Biochemist: The target is an esterase from Cyanophyceae: MSNVTSIYIYLHGFASSPYSVKAQYLRDRFAQSQIPLILPDLNQGDFSNLTLTRQLQQVAAQFRETETPITLIGSSLGGLTAAWLGEKYPQVERLVLLAPAFGLLDRWLNRLGTTEVKQWEERGSLLVYHYGEKRSQPINYSFVTDTRQYPEHQLQRSVPTLILHGQRDDIVPIEYSRDYAKQRPWVELRELNSDHGLTDAMEQIWLAIAEFCQLL

The starting minibinder is: MDEIEKDFEVVAIYYKYFSDEQKEQFDELKEILEKMKENGFSDEDEEEYEEKMEELMESLQKSGLLFDADF

Folding the sequences together gives this model.
Amino acid sequence: MSNVTSIYIYLHGFASSPYSVKAQYLRDRFAQSQIPLILPDLNQGDFSNLTLTRQLQQVAAQFRETETPITLIGSSLGGLTAAWLGEKYPQVERLVLLAPAFGLLDRWLNRLGTTEVKQWEERGSLLVYHYGEKRSQPINYSFVTDTRQYPEHQLQRSVPTLILHGQRDDIVPIEYSRDYAKQRPWVELRELNSDHGLTDAMEQIWLAIAEFCQLL
Amino acid sequence: MDEIEKDFEVVAIYYKYFSDEQKEQFDELKEILEKMKENGFSDEDEEEYEEKMEELMESLQKSGLLFDADF
């Protein structure tokens, strides 16, 4: 089956890690099906210099030396990263996006406000709580300038895509995923009675992934 | 201790942008950290440090110096 031959890669969210509850749950469920799940650490030990471009380059290096099809599973910012990898690399055959961070930059900058964004730029960095390391770390303004190079309307390659999104998500409103799927017939949105973390819906998420990827 | 000091030093980079109240909060954290370095780690000092750091982080978030959202 094509799913047995795919390489599965999980992409964690902003200021998270491959050791999050969600990442570890999925690794364990994939392992129970005897399928390895690759979990790169997108922090690269250098969170301050994080950019969307750097994440794309890191993940692409995992698979460019092989012809094996790739299935990406991405959460929040990792979901946005997966969507761009699917756009850029024909080797990516399927996408699973968990509460993907569509509209991230606009929402972040609006939440901060123009004064604080200007200070971020002038200071060079913004202090961020890093959930994966459980401490504060700076994120450089280059994240902002880099992310502007990725206008989401350009996400047009017809990669079979499953989006799983919580209806009560107050971090990334579900309307972003509804709008994304409405414009793209190759995208299936499944709405869950959950929030941004999706941690109370992990069994539903696994079953949806297993069905979509034909793992059962 | 080494991770506490590293976190403290990262936050210290932003001291010049703090309000007077935030500077006072930070100065208290510095005093607790110096006490722990001189007298050794105690659970009480560590708890006090963590509580006061959390208060400062909440204040910094409200003033736009800390971003705290899980994307």

Structural biologist: Every structure and binding outcome here is predicted by a model, not measured.

Biochemist: In the binder's tail, Asp70 rests against the target's Tyr131 and hydrogen-bonds through its backbone to His196. Assuming D70A were built, would it beat the starting design?

Structural biologist: Probably not; it is predicted to fall short, with no reliable placement on the target. Alanine may be too small to brace against Tyr131.

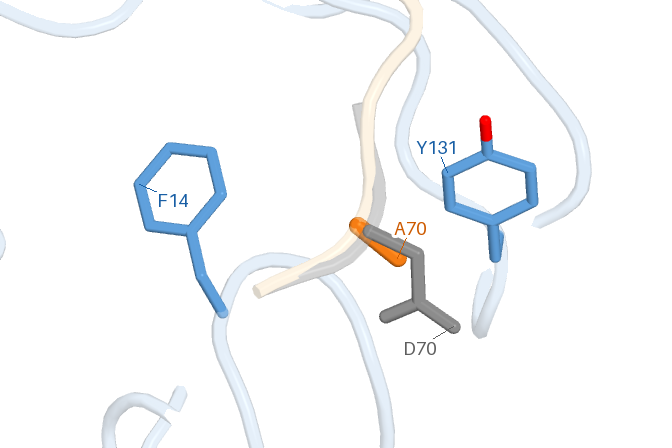
D70A near target Phe14 and Tyr131, with the old side chain gray, the new one orange and target residues blue. Throughout, dashed lines are the polar contacts of just the one model drawn; the description keeps to bonds found in a majority of the models.

Biochemist: Binder Ser63, in helix 3, grazes the target's Glu116. Does S63N improve binding?

Structural biologist: No, the prediction is a regression, without a dependable pose. So faint a contact doesn't explain why.

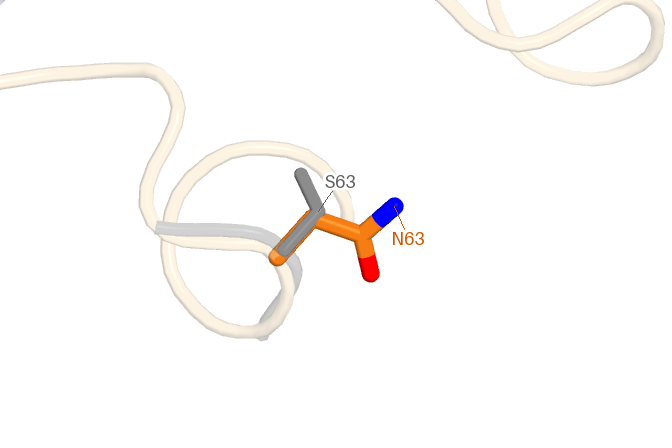
S63N overlaid on the earlier pose, with no target residue close enough to draw.

Biochemist: Binder Tyr14, in helix 1, leans on target Arg123 and Leu127 and hydrogen-bonds to Ser125. Would Y14F lose grip?

Structural biologist: No, its predicted grip tightens, making it the running best. The ring now contacts Arg123, Ser125, Leu126, Leu127 and Pro138, though binder Glu3 loses its salt bridge to Arg135. Without the hydroxyl, it probably settles closer to this largely nonpolar patch.

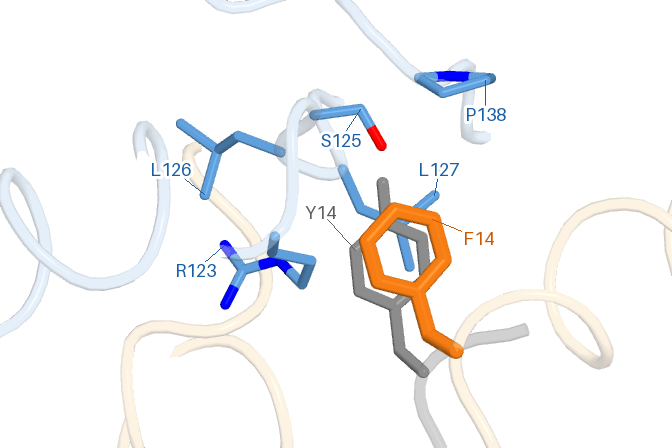
Y14F with target Arg123, Ser125, Leu126, Leu127 and Pro138.

Biochemist: In the binder's tail, Leu66 lies on target Leu127 and Val128, and Asp70 keeps its backbone bond to His196. Is L66F+D70K likely to strengthen binding?

Structural biologist: Yes, the predicted gain is large, and both mutations carry forward. Phe66 also reaches Tyr129, while Lys70 lies against Tyr131 and Ile171. Broader nonpolar coverage may outweigh binder Phe67's lost backbone bond to Tyr129, but neither mutation can claim the credit alone.

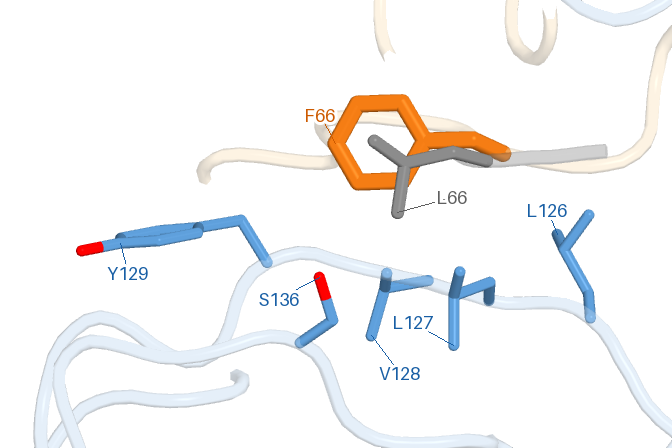
L66F with target Leu127, Val128 and Tyr129.

Biochemist: Binder Phe14 covers target Arg123, Ser125, Leu126, Leu127 and Pro138. Is the F14I variant a weaker or stronger partner?

Structural biologist: Far weaker, the model suggests. Ile14 keeps only Leu127. It is hydrophobic, but apparently lacks the ring's reach and flat face.

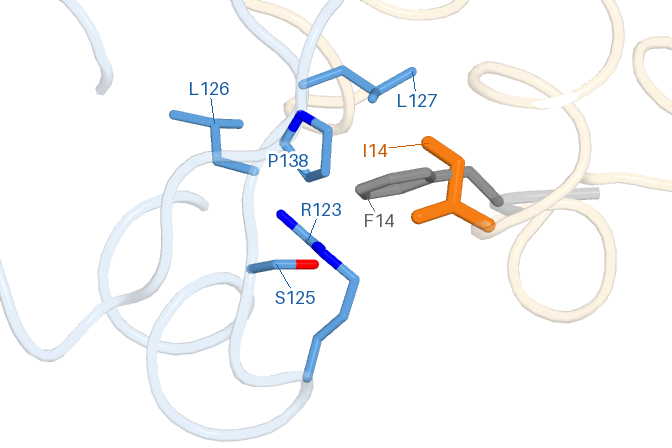
F14I with target Arg123, Leu127 and Pro138.

Biochemist: Binder Phe67 sits against target Trp108, Arg111 and Leu112, and Phe71 against Leu104, Trp108, Ile171 and Val172. Does F67I+F71M disrupt association?

Structural biologist: Yes, predicted association suffers. Ile67 gives up Trp108 and Met71 gives up Val172, although they pick up the target's Leu126 and Phe14, respectively. Rings may fill these sites better, but either mutation could be responsible.

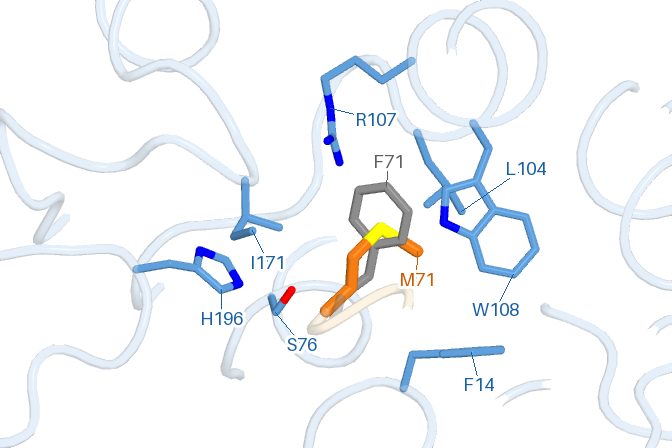
F71M with target Phe14, Leu104, Trp108 and Ile171.

Biochemist: Binder Phe14 spans the patch around target Leu127, while Leu65 touches Arg123 and pairs backbones with Leu127. Would F14H+L65V beat the running best?

Structural biologist: Probably not; it is predicted to fall far short, and no trustworthy pose emerges. Histidine's polarity or valine's shorter reach could be the cause.

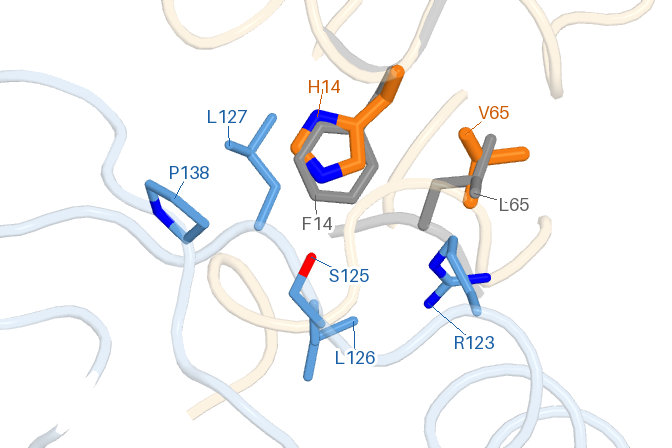
F14H+L65V overlaid on the earlier pose, with target Arg123, Leu127 and Pro138.

Biochemist: Besides touching target Trp108, Arg111 and Leu112, binder Phe67 bonds to Leu127's backbone. Is F67Q an improvement?

Structural biologist: No, a predicted regression. Gln67 retains the backbone bond and Trp108 but loses Arg111 and Leu112. This isolated mutation suggests the site favors a bulky nonpolar ring.

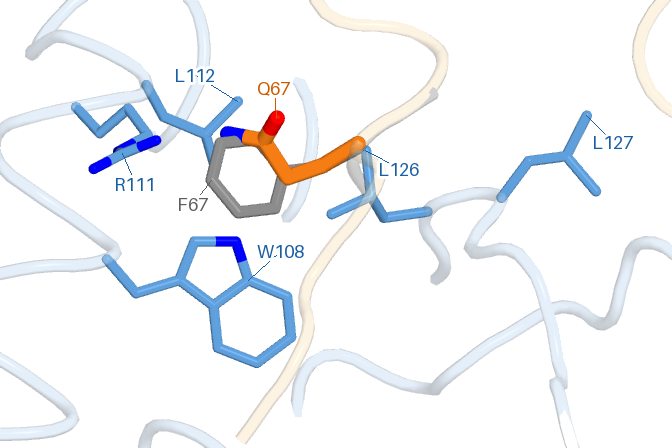
F67Q with target Trp108, Arg111 and Leu112.

Biochemist: Binder Gly64 makes a backbone hydrogen bond to target Arg123, and Phe67 sits by Trp108. Would G64K+F67H lose grip?

Structural biologist: Yes, its predicted grip loosens greatly, leaving the pose uncertain. Glycine may permit a bend into the tail that lysine resists, and histidine may be too polar. The trial can't separate them.

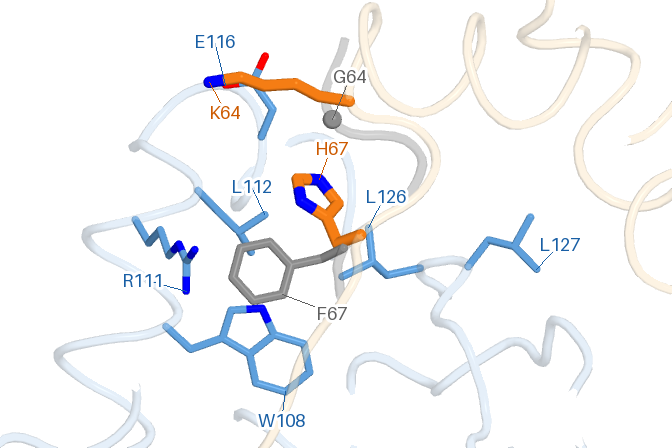
G64K+F67H with target Trp108, Arg111, Leu112 and Glu116.

Biochemist: Binder Val11 in helix 1 and Met57 in helix 3 only brush target Leu127 and Ser136; Phe67 contacts Trp108, Arg111 and Leu112. Is V11I+M57L+F67R likely to strengthen binding?

Structural biologist: No, it is predicted to weaken binding sharply, with no credible pose. A positive charge beside Arg111 is a plausible culprit, though the other mutations may contribute.

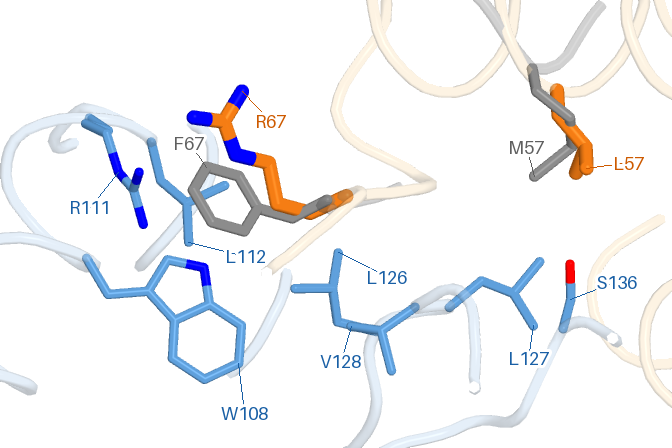
M57L and F67R with target Trp108, Arg111, Leu127 and Ser136.

Biochemist: Binder Ser63 skims target Glu116 and Gln119, while Asp68 touches and hydrogen-bonds to Tyr131. Is S63P+D68A a weaker or stronger partner?

Structural biologist: Much weaker, by prediction. Pro63 just brushes Gln119, and Ala68 hardly reaches Tyr129 and Tyr131. Losing the hydrogen bond may hurt, as may proline distorting helix 3.

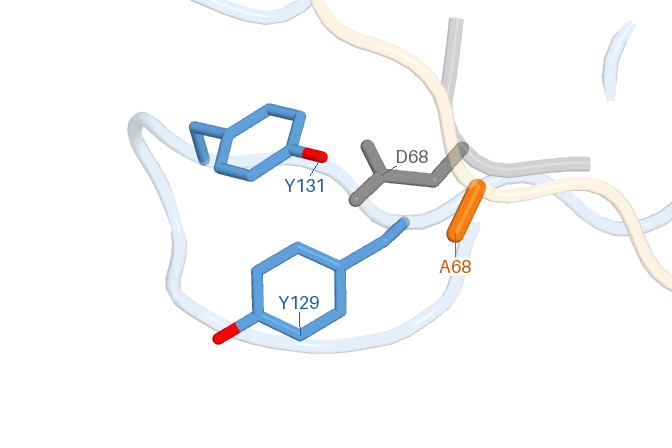
D68A with target Tyr129 and Tyr131.

Biochemist: Binder Lys70 lies along target Tyr131 and Ile171, its backbone bonded to His196. Does K70E disrupt association?

Structural biologist: No, predicted association is about unchanged, so Lys70 stays. Glu70 keeps the same contacts, suggesting that length matters more here than the sign of the charge.

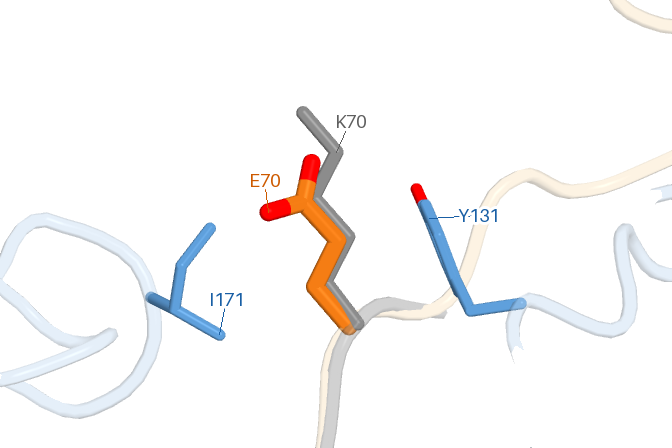
K70E with target Tyr131 and Ile171.

Biochemist: Binder Met57 is only marginally in touch with target Leu127 and Ser136. Would M57R beat the running best?

Structural biologist: Most likely, yes: predicted binding improves, and it becomes the running best. Arg57 rests against Tyr129, perhaps helped by its positive group's attraction to an aromatic ring. Binder Glu3's intermittent salt bridge to Arg135 drops out, so it seems dispensable.

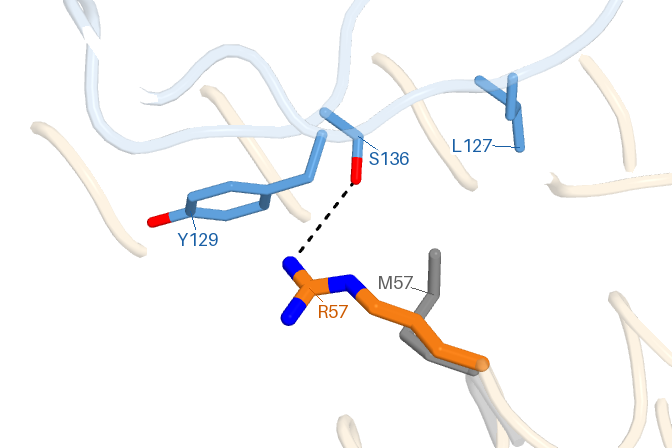
M57R with target Leu127, Tyr129 and Ser136.

Biochemist: In helix 1, binder Phe14 extends from target Arg123 to Pro138, and Tyr17 also leans on Arg123. Does F14Y+Y17H improve binding?

Structural biologist: No, a regression is predicted. His17 keeps Arg123, while Tyr14 regains the Ser125 hydrogen bond but loses Leu126 and Pro138. That fits the earlier preference for phenylalanine, although His17 may share the blame.

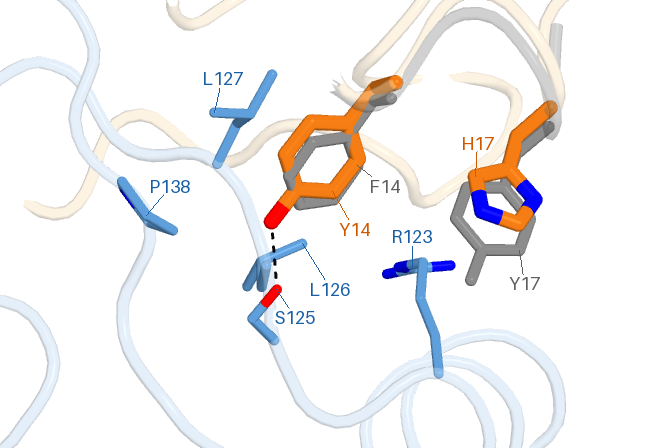
F14Y+Y17H with target Arg123, Ser125, Leu127 and Pro138.

Biochemist: Binder Glu3 touches target Lys134, Asp7 touches Arg135 and hydrogen-bonds to Ser136, and Val10 meets Ser136 and Gln137. Would E3N+D7E+V10T lose grip?

Structural biologist: No, the modelled grip tightens, and all three mutations join the running best. Asn3 hydrogen-bonds to Arg135 and the backbones of Glu133 and Lys134. Glu7 keeps its bonds and fits against Ser136, Thr10 meets Pro138, and binder Val11 settles on Leu127. Helix 1 seems better matched to this polar strand, though individual contributions are unresolved.

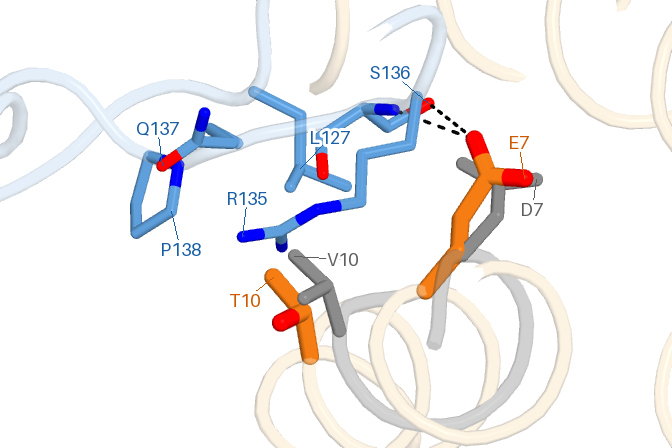
D7E and V10T with target Arg135, Ser136, Gln137 and Pro138.

Biochemist: Binder Phe66 covers target Leu127 through Tyr129, Phe67 meets Trp108, Arg111 and Leu112, and Lys70 meets Tyr131, Ile171 and His196. Is F66M+F67L+K70P likely to strengthen binding?

Structural biologist: No, the model has it weakening. Met66 keeps its contacts, but Leu67 trades Arg111 and Leu112 for Leu126 and Val128. Pro70 loses Ile171 and the backbone bond to His196, possibly because proline lacks an amide hydrogen. No single cause is isolated.

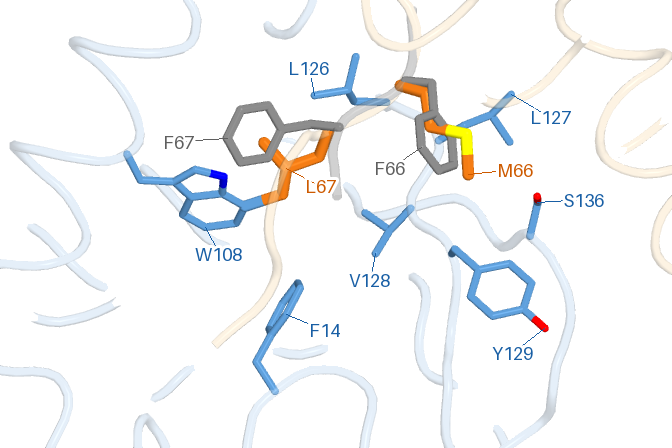
F66M and F67L with target Trp108, Leu126, Leu127, Val128 and Tyr129.

Biochemist: Binder Phe66 rests on target Leu127, Val128 and Tyr129. Is F66K a weaker or stronger partner?

Structural biologist: Far weaker, in the prediction. Lys66 holds only Leu127, while binder Arg57 loses Tyr129 and Asp68 no longer presses against Tyr131. A charge probably suits this nonpolar surface poorly, and the ring may also support its neighbors.

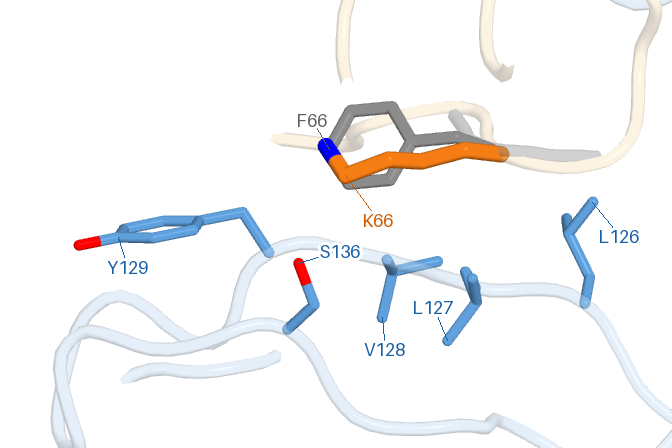
F66K with target Leu127, Val128 and Tyr129.

Biochemist: Which design comes out best overall?

Structural biologist: The one carrying E3N+D7E+V10T+Y14F+M57R+L66F+D70K, with a confidently modelled interface and far better predicted binding than the start: MDNIEKEFETVAIFYKYFSDEQKEQFDELKEILEKMKENGFSDEDEEEYEEKMEELRESLQKSGLFFDAKF

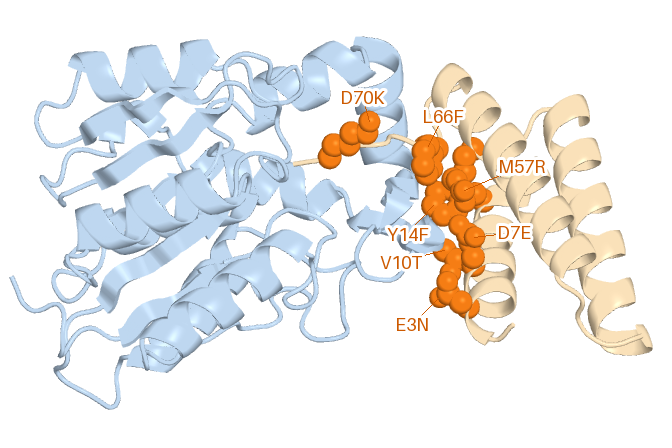
The final complex, with the target pale blue, the binder pale orange and side chains that differ from the start as orange spheres.

Biochemist: What does this target want from a binder?

Structural biologist: The predictions favor phenylalanines at binder positions 14 and 66, against the target strand around Leu127, and at 67, against Trp108, Arg111 and Leu112. Phe71 also looks worth keeping, with its ring among nonpolar residues and its backbone bonded to target Phe14, Ser76 and Leu77. Binder residues 65 and 67 secure the tail by backbone pairing with Leu127.

Around that core, they favor arginine at 57 against Tyr129, a long side chain of either charge at 70, and Asn3, Glu7 and Thr10 together along the target's Glu133 to Pro138.

They argue against tyrosine or isoleucine at 14, lysine at 66, glutamine at 67, alanine at 70 and asparagine at 63. Gly64, Leu65 and Asp68 are safest left alone, though they change only in combined trials.